# A nanobody against UPF0235 protein MRA_1997

Target, UPF0235 protein MRA_1997 of Mycobacterium tuberculosis: MTDSVVVRVKPGSHKGPLVEVGPNGELIIYVREPAIDGKANDAVTRLLAAHLQLPKSRVKLVSGATSRFKRFRLSR

Starting binder, a nanobody (VHH): QLQLVESGGGLVQAGGSMRLSCAASRNIILFTVGWHRQAPGKQRELVAKIFLDVTDYADSVKGRFTISRDNTKNTVYLQMNSLKVEDTAVYYCAAFDQSTYELYWGQGTQVTVSS

Predicted complex (target, then binder):
């Protein structure tokens, strides 16, 4: 069974690396890396994997590569 | 769908402690779970919320309340210490699905703090 999560990403942020829960319950991920050449996406993937206690290979960006709202597939 | 059942409420003396439980009908690991409360004549307010190991608390309860989870039981807890009369309210569990952005509510449990 494949699980997924949608996260709201704040790239290029001095607050990062940080995982925060927003006022509506949404997951917000701050990373210092800029939104260029996939750098923010890689940083978000690493931080999310660490939070989920999964190897990075089990956390895959599946939509929203150029969006602040990104969906990740989680495999066990 | 997801069903949430709160328990553990009741009557307690000021200065006392109480633990609320929110039992979910299925796995809630990837949900943000929160405790909200509504006192008579007041609007419902967030008390505490948790996603994995990320927690947040209302200023009025910091240092007194602790939210935690037991994933083996699909249950989220609210440990309430140093209770005050102002903490009297109906406490509701809410779960926010991080995949669908759907929000689910329990039916509430009454907490009454007497002096």
């Amino acid at each position: 069974m494949t699980d997924s999560v949608v996260v709201r990403v704040k790239p290029g942020s001095h607050k990062g690396p940080l995982v925060e829960v927003g006022p509506n319950g949404e997951l917000i991920i701050y990373v210092r890396e800029p939104a260029i050449d996939g750098k923010a996406n890689d940083a978000v993937t690493r931080l999310l994997a660490a939070h989920l206690q999964l190897p990075k290979s089990r956390v895959k960006l599946v939509s929203g590569a150029t969006s602040r709202f990104k969906r990740f597939r989680l495999s066990r | 769908q997801l069903q949430l059942v709160e328990s553990g409420g009741g009557l307690v003396q000021a200065g006392g402690s109480m633990r609320l439980s929110c039992a979910a009908s299925r796995n809630i690991i990837l949900f943000t779970v929160g405790w909200h409360r509504q006192a008579p004549g007041k609007q419902r307010e967030l008390v505490a919320k948790i996603f994995l190991d990320v927690t947040d608390y209302a200023d009025s309860v910091k240092g007194r309340f602790t939210i935690s989870r037991d994933n083996t039981k699909n249950t989220v807890y609210l440990q309430m210490n140093s209770l005050k009369v102002e903490d009297t309210a109906v406490y509701y569990c809410a779960a926010f699905d991080q995949s669908t952005y759907e929000l689910y509510w329990g039916q509430g449990t009454q907490v009454t703090v007497s002096s």

The site centred on the target's strand residues Ser4 to Val6 and its segment from Val21 to Leu27, with helical His51 and Leu52 nearby. It offered both hydrophobic side chains and exposed backbone. The binder's CDR1 touched target Val5, Val21, Gly25 and Leu74, CDR2 reached from Val21 to the helix, and CDR3 met Ser4 to Val6, Gly25 to Leu27, and Arg71. Numbering runs sequentially along each chain and follows no antibody scheme.

However plausible they seem, all structures and binding effects described here were computed, and none was measured. Each design was made from the running best and compared with it.

## CDR2 between the strands and the helix

The first design, p.Phe51Tyr, ranked lower than the start. Binder Phe51 had rested against target Leu27, whereas the tyrosine variant could not be placed reliably on the target. The added hydroxyl may have been poorly suited to this hydrophobic spot.

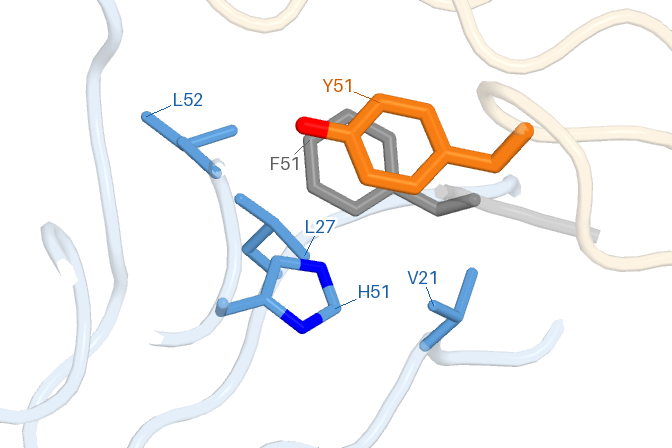
Close-up of p.Phe51Tyr, with the old side chain in gray, the new one in orange, and target Val21, Leu27, His51 and Leu52 in blue. These views use one predicted model apiece and draw its polar contacts as dashes; the discussion ignores those that don't recur across predictions.

With p.Lys49Phe, the rank was essentially unchanged, and the start remained the running best. Binder Lys49 had touched target Val21 and donated hydrogen bonds to the backbone of Val21 and Gly22. Phenylalanine cannot make those bonds, and it met target Met1 and Leu52 in a different binding arrangement. The tie therefore did not show that the side chains were interchangeable.

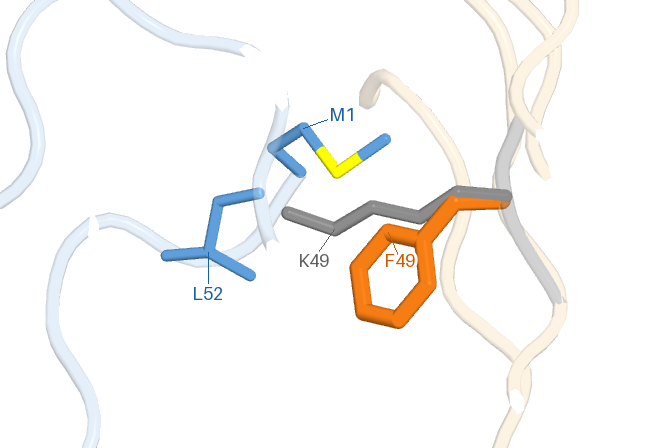
The p.Lys49Phe mutation beside target Met1 and Leu52, with the old binder superimposed on the new pose.

The p.Val54Ile design was superior by the score and became the running best. Binder Val54 had contacted target Val21 and His51; isoleucine kept these partners and also reached Val19. Its extra carbon probably extended the hydrophobic contact while preserving the branched shape that already fitted.

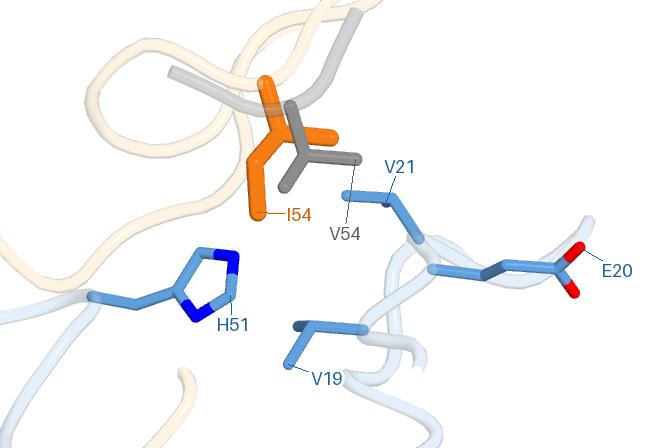
The p.Val54Ile mutation with target Val19, Glu20, Val21 and His51.

## CDR3 and CDR2 around target Val21 to Leu27

Next, p.Gln98Leu ranked lower than the running best. Binder Gln98 had lain against target Val5, Glu26 and Leu27, paired its backbone with that of Val6, and hydrogen-bonded through its side chain to the backbone of Gly25 and Leu27. With leucine, the binder sat differently, and this position touched target Glu26, Ile28 and Phe69. In this sequence, the amide may have helped to hold CDR3 in place.

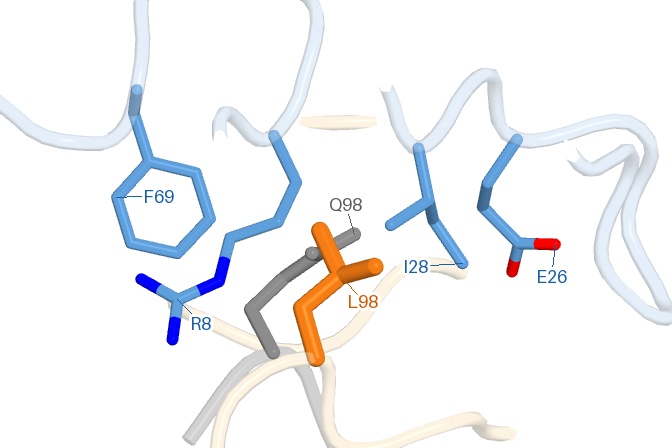
The p.Gln98Leu mutation near target Arg8, Glu26, Ile28 and Phe69, with the old binder superimposed on the new pose.

The p.Lys49Met design was far inferior by the score, and its modelled complex was uncertain. Methionine resembles lysine in length but lacks the amino group that had bonded to the backbone of target Val21 and Gly22. That group plausibly supported the original arrangement, which the phenylalanine variant had also failed to retain.

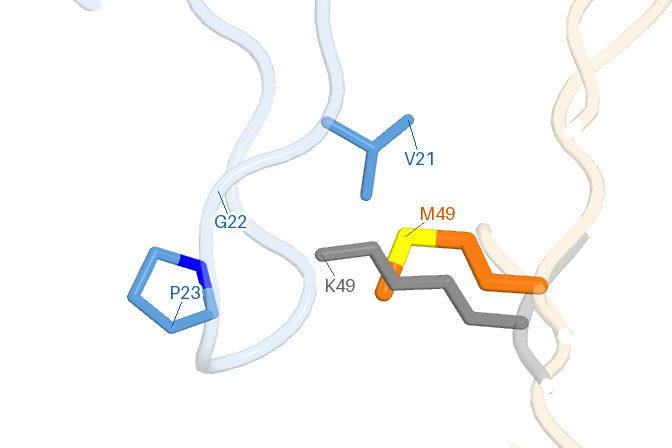
The p.Lys49Met mutation with target Val21, Gly22 and Pro23.

Introducing p.Gln98Tyr gave a much lower rank. No dependable placement emerged, so the new contacts were unknown. A rigid ring may have been too bulky for the space that glutamine had occupied between target Val5 and Leu27.

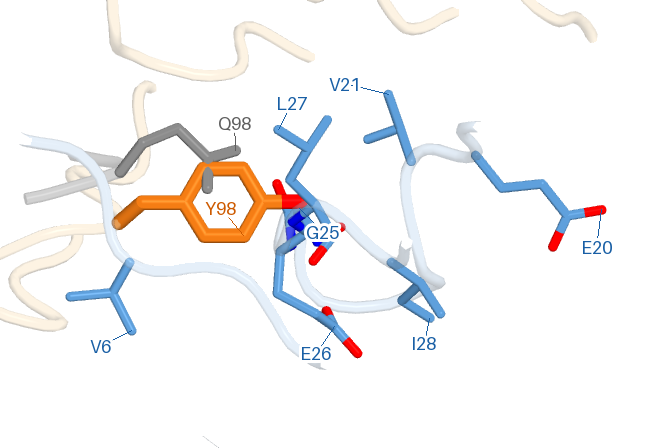
The p.Gln98Tyr variant overlaid on the earlier pose, near target Val6, Gly25, Glu26 and Leu27.

The p.Phe51Ala design ranked higher and was carried forward, with Ile54 retained. Binder position 51 exchanged its contact with target Leu27 for one with Val21. Meanwhile, binder Leu52 took over the packing against target Leu27, and binder Asp53 gained packing and a hydrogen bond with target His51, although binder Gln98 lost touch with target Glu26. Removing the ring seems to have let the neighbouring CDR2 residues settle against the target.

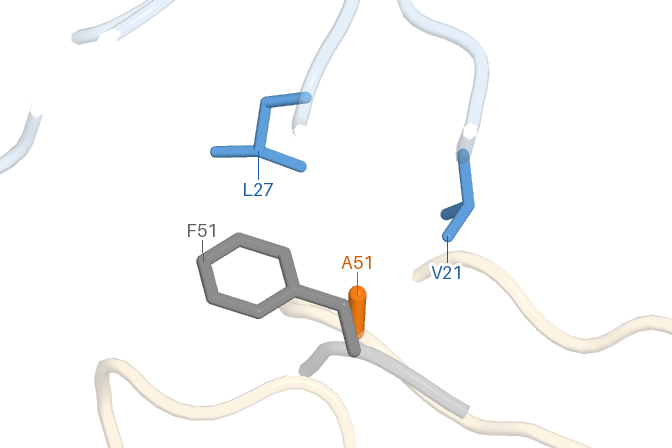
The p.Phe51Ala mutation with target Val21 and Leu27.

## The aromatic residues of CDR3

The p.Tyr101Phe design ranked about level with the running best and was not adopted. Binder Tyr101 had contacted target Val6 and Glu26 and hydrogen-bonded to the Val6 backbone. Phenylalanine kept only the packing against Val6, which suggested that the hydroxyl contributed little.

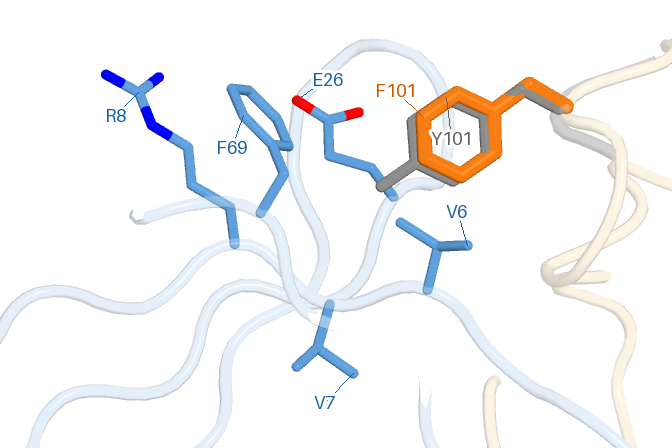
The p.Tyr101Phe mutation with target Val6, Val7, Arg8, Glu26 and Phe69.

By the score, p.Phe96Tyr was far inferior. Binder Phe96 had covered target Asn24, Gly25 and Glu26, and tyrosine no longer reached Glu26. Binder Ile29 and Leu30 gained contacts, but binder Ser99 lost its side-chain hydrogen bonds to target Ser4 and Arg71, and binder Tyr101 lost its bond to target Val6. Accommodating the hydroxyl apparently disturbed other parts of CDR3.

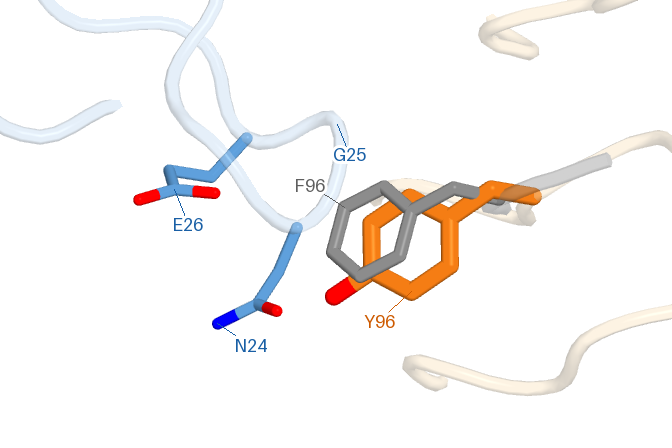
The p.Phe96Tyr mutation with target Asn24, Gly25 and Glu26.

## Contacts along the helix and the strands

The p.Leu52Asn design ranked far lower. Binder Leu52 had bridged target Leu27 and the target's own Leu52, and with asparagine there was no trustworthy model of the complex. Although similar in size, a polar amide would give up water without finding hydrogen-bond partners among leucine side chains, a likely cause of the drop.

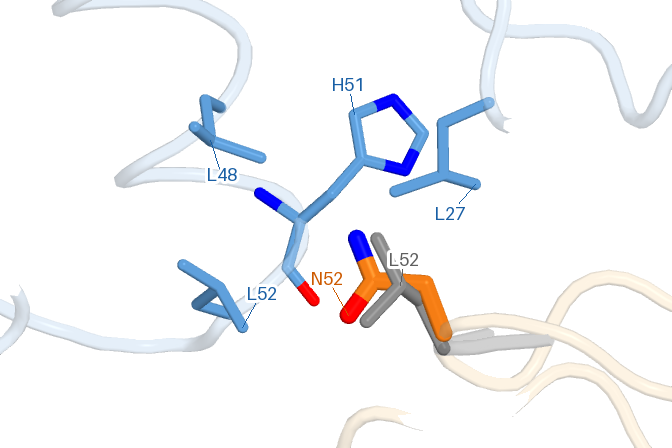
The p.Leu52Asn variant overlaid on the earlier pose, near target Leu27, Leu48, His51 and Leu52.

A much lower rank followed p.Ser99Leu. Binder Ser99 had hydrogen-bonded to target Ser4 and Arg71 through its hydroxyl, and to Arg71 through its backbone as well. The variant's position on the target was unresolved. Leucine removed the hydroxyl and added bulk at a polar spot, and either change could have been responsible.

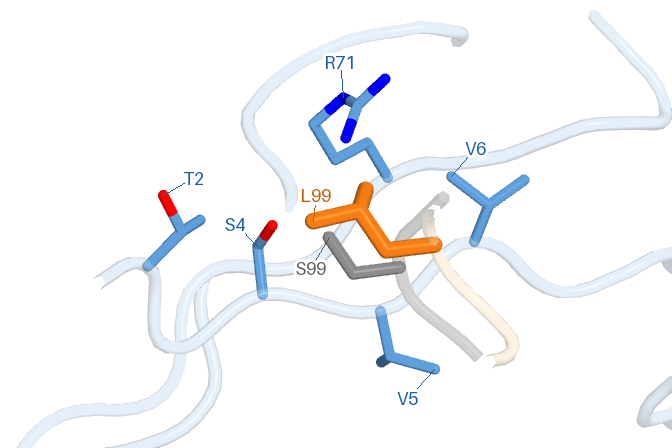
The p.Ser99Leu mutation with target Thr2, Ser4, Val5, Val6 and Arg71.

With p.Phe96Leu, the design was inferior by the score. Leucine kept the contact with target Gly25 but lost Asn24 and Glu26. A flat ring probably covered this turn better than a smaller, branched side chain could. Together with the tyrosine result, this pointed to a preference for a ring without a hydroxyl.

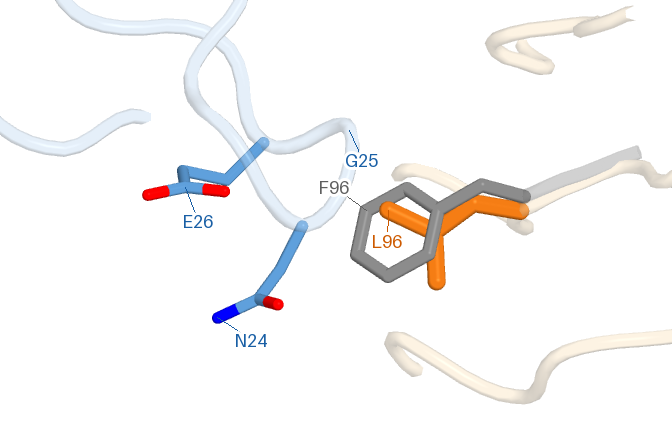
The p.Phe96Leu mutation with target Asn24, Gly25 and Glu26.

The p.Tyr101Asn design ranked far below the running best and yielded no reliable binding geometry. Tyrosine and phenylalanine had each leaned on target Val6 and had ranked alike. The important feature of binder position 101 thus appeared to be the broad ring surface, which a short amide could not supply.

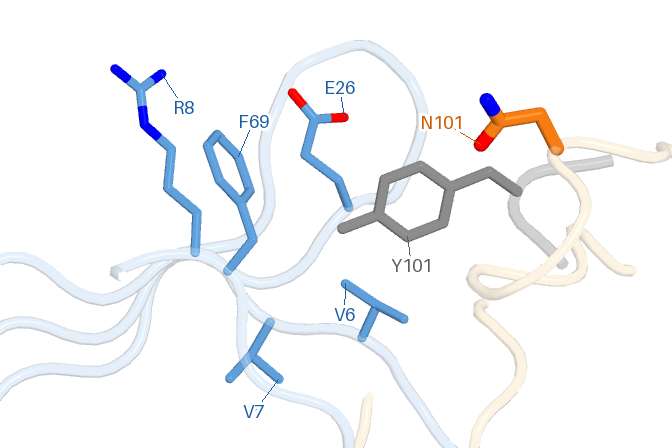
The p.Tyr101Asn mutation with target Val6, Val7, Arg8, Glu26 and Phe69.

In CDR2, p.Asp53Tyr ranked lower. Binder Asp53 had touched and hydrogen-bonded to target His51, whereas tyrosine made such contacts with target Gln53. Binder Tyr101 gained target Phe69, but binder Leu30 lost target Val5 and binder Leu52 lost target Leu27. The new interactions presumably did not repay the loss of His51 and of that hydrophobic packing.

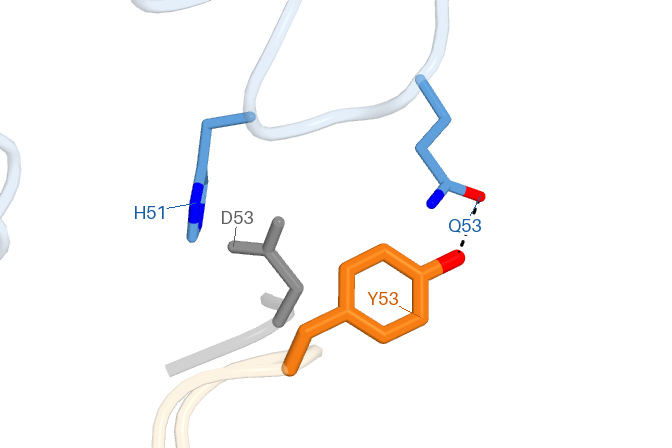
The p.Asp53Tyr mutation with target His51 and Gln53.

## CDR3 and CDR1 at the target's strands

The p.Asp97Phe design proved far inferior by the score. Binder Asp97 had made no persistent contact with the target, and the variant could not be positioned with confidence, so the contacts did not explain the result. An effect on the shape of CDR3 was one possibility.

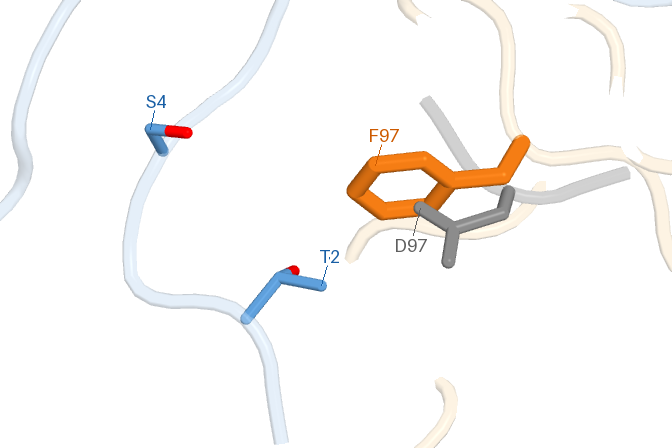
The p.Asp97Phe variant overlaid on the earlier pose, near target Thr2 and Ser4.

In CDR1, p.Thr32Phe ranked much lower. Binder Thr32 had sat against target Gly25 and hydrogen-bonded to its backbone, while the variant gave no convincing complex. Glycine allows a close approach, and a large ring with no hydroxyl probably could neither fit there nor replace the bond.

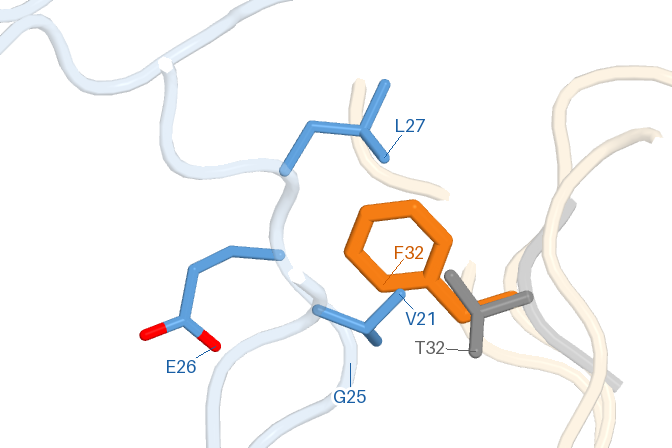
The p.Thr32Phe variant overlaid on the earlier pose, near target Val21, Gly25, Glu26 and Leu27.

The design carrying p.Gln98Phe was far inferior by the score. As with tyrosine, its placement was uncertain. Because phenylalanine has no hydroxyl, the shared difficulty was more likely the ring itself, in the space beside target Val5 and Leu27.

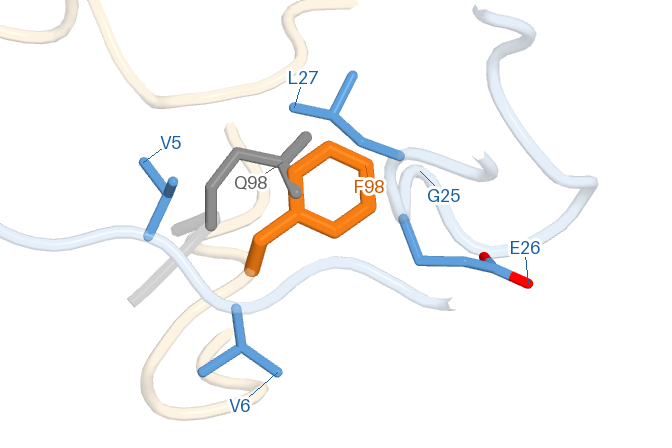
The p.Gln98Phe variant overlaid on the earlier pose, near target Val5, Val6, Gly25, Glu26 and Leu27.

Made from the current running best, p.Gln98Leu ranked higher and was carried forward. Leucine gave up the side-chain hydrogen bonds to target Gly25 and Leu27, but kept the packing against Val5 and Leu27 and the backbone pairing with Val6, and added Glu26. Binder Leu30 gained target Asp3 and binder Ser99 bonded to the backbone of target Ser4, while binder Ala51 lost target Val21.

The same mutation had ranked lower earlier, in a sequence that differed only in having Phe51. Its effect therefore depended on that CDR2 position. Perhaps the resettled CDR2 held the binder in place well enough for hydrophobic packing to replace the amide's bonds.

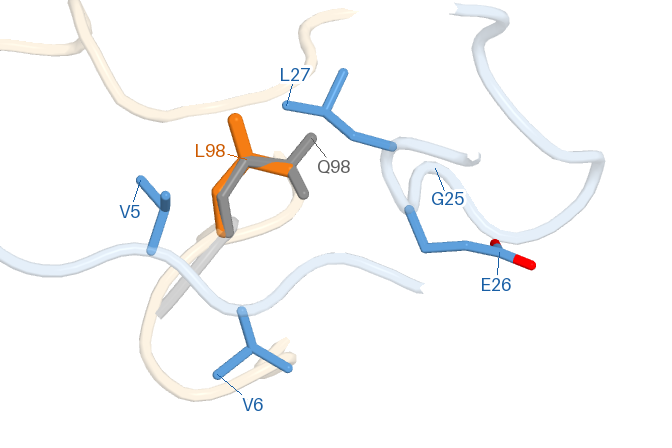
The p.Gln98Leu mutation with target Val5, Val6, Gly25, Glu26 and Leu27.

With p.Ser99Phe, the design ranked far lower. The serine's hydrogen bonds to target Ser4 and Arg71 disappeared, and phenylalanine lay against target Arg68 in an altered orientation of the binder. Like the leucine result, this suggested that position 99 needed a small polar side chain.

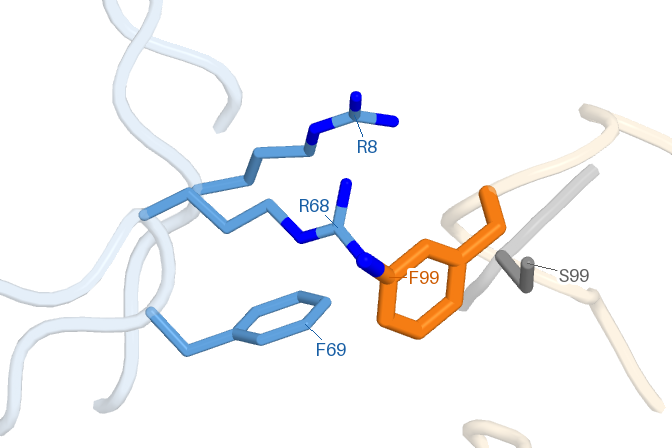
The p.Ser99Phe mutation near target Arg8, Arg68 and Phe69, with the old binder superimposed on the new pose.

## The interface as a whole

The best design overall combined p.Phe51Ala, p.Val54Ile and p.Gln98Leu. It ranked far higher than the start, and its interface was predicted with confidence.

Final binder: QLQLVESGGGLVQAGGSMRLSCAASRNIILFTVGWHRQAPGKQRELVAKIALDITDYADSVKGRFTISRDNTKNTVYLQMNSLKVEDTAVYYCAAFDLSTYELYWGQGTQVTVSS

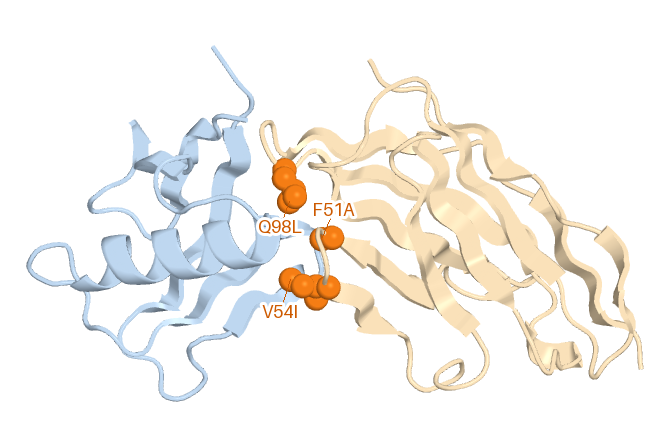
The whole final complex, with the target in pale blue, the binder in pale orange, and the side chains that differ from the start as orange spheres.

The predictions favored a binder that covered the target's hydrophobic patches with aliphatic side chains. In CDR2, that meant Leu52 against target Leu27 and Leu52, Ile54 against target Val19, Val21 and His51, and a small alanine at binder position 51. In CDR3, leucine at 98 suited target Val5 and Leu27, but was preferred to glutamine only alongside Ala51. Rings were favored at binder position 96, as phenylalanine over target Asn24 to Glu26, and at 101, as tyrosine or phenylalanine against target Val6.

Around this packing, the predictions favored keeping the binder's polar anchors: Thr32 at the backbone of target Gly25, Lys49 at the backbone of target Val21 and Gly22, Asp53 at target His51, and Ser99 at target Ser4 and Arg71. They disfavored aromatic replacements at binder positions 32, 53, 97, 98 and 99, leucine at 96 or 99, methionine at 49, asparagine at 52 or 101, and an added ring hydroxyl at 51 or 96.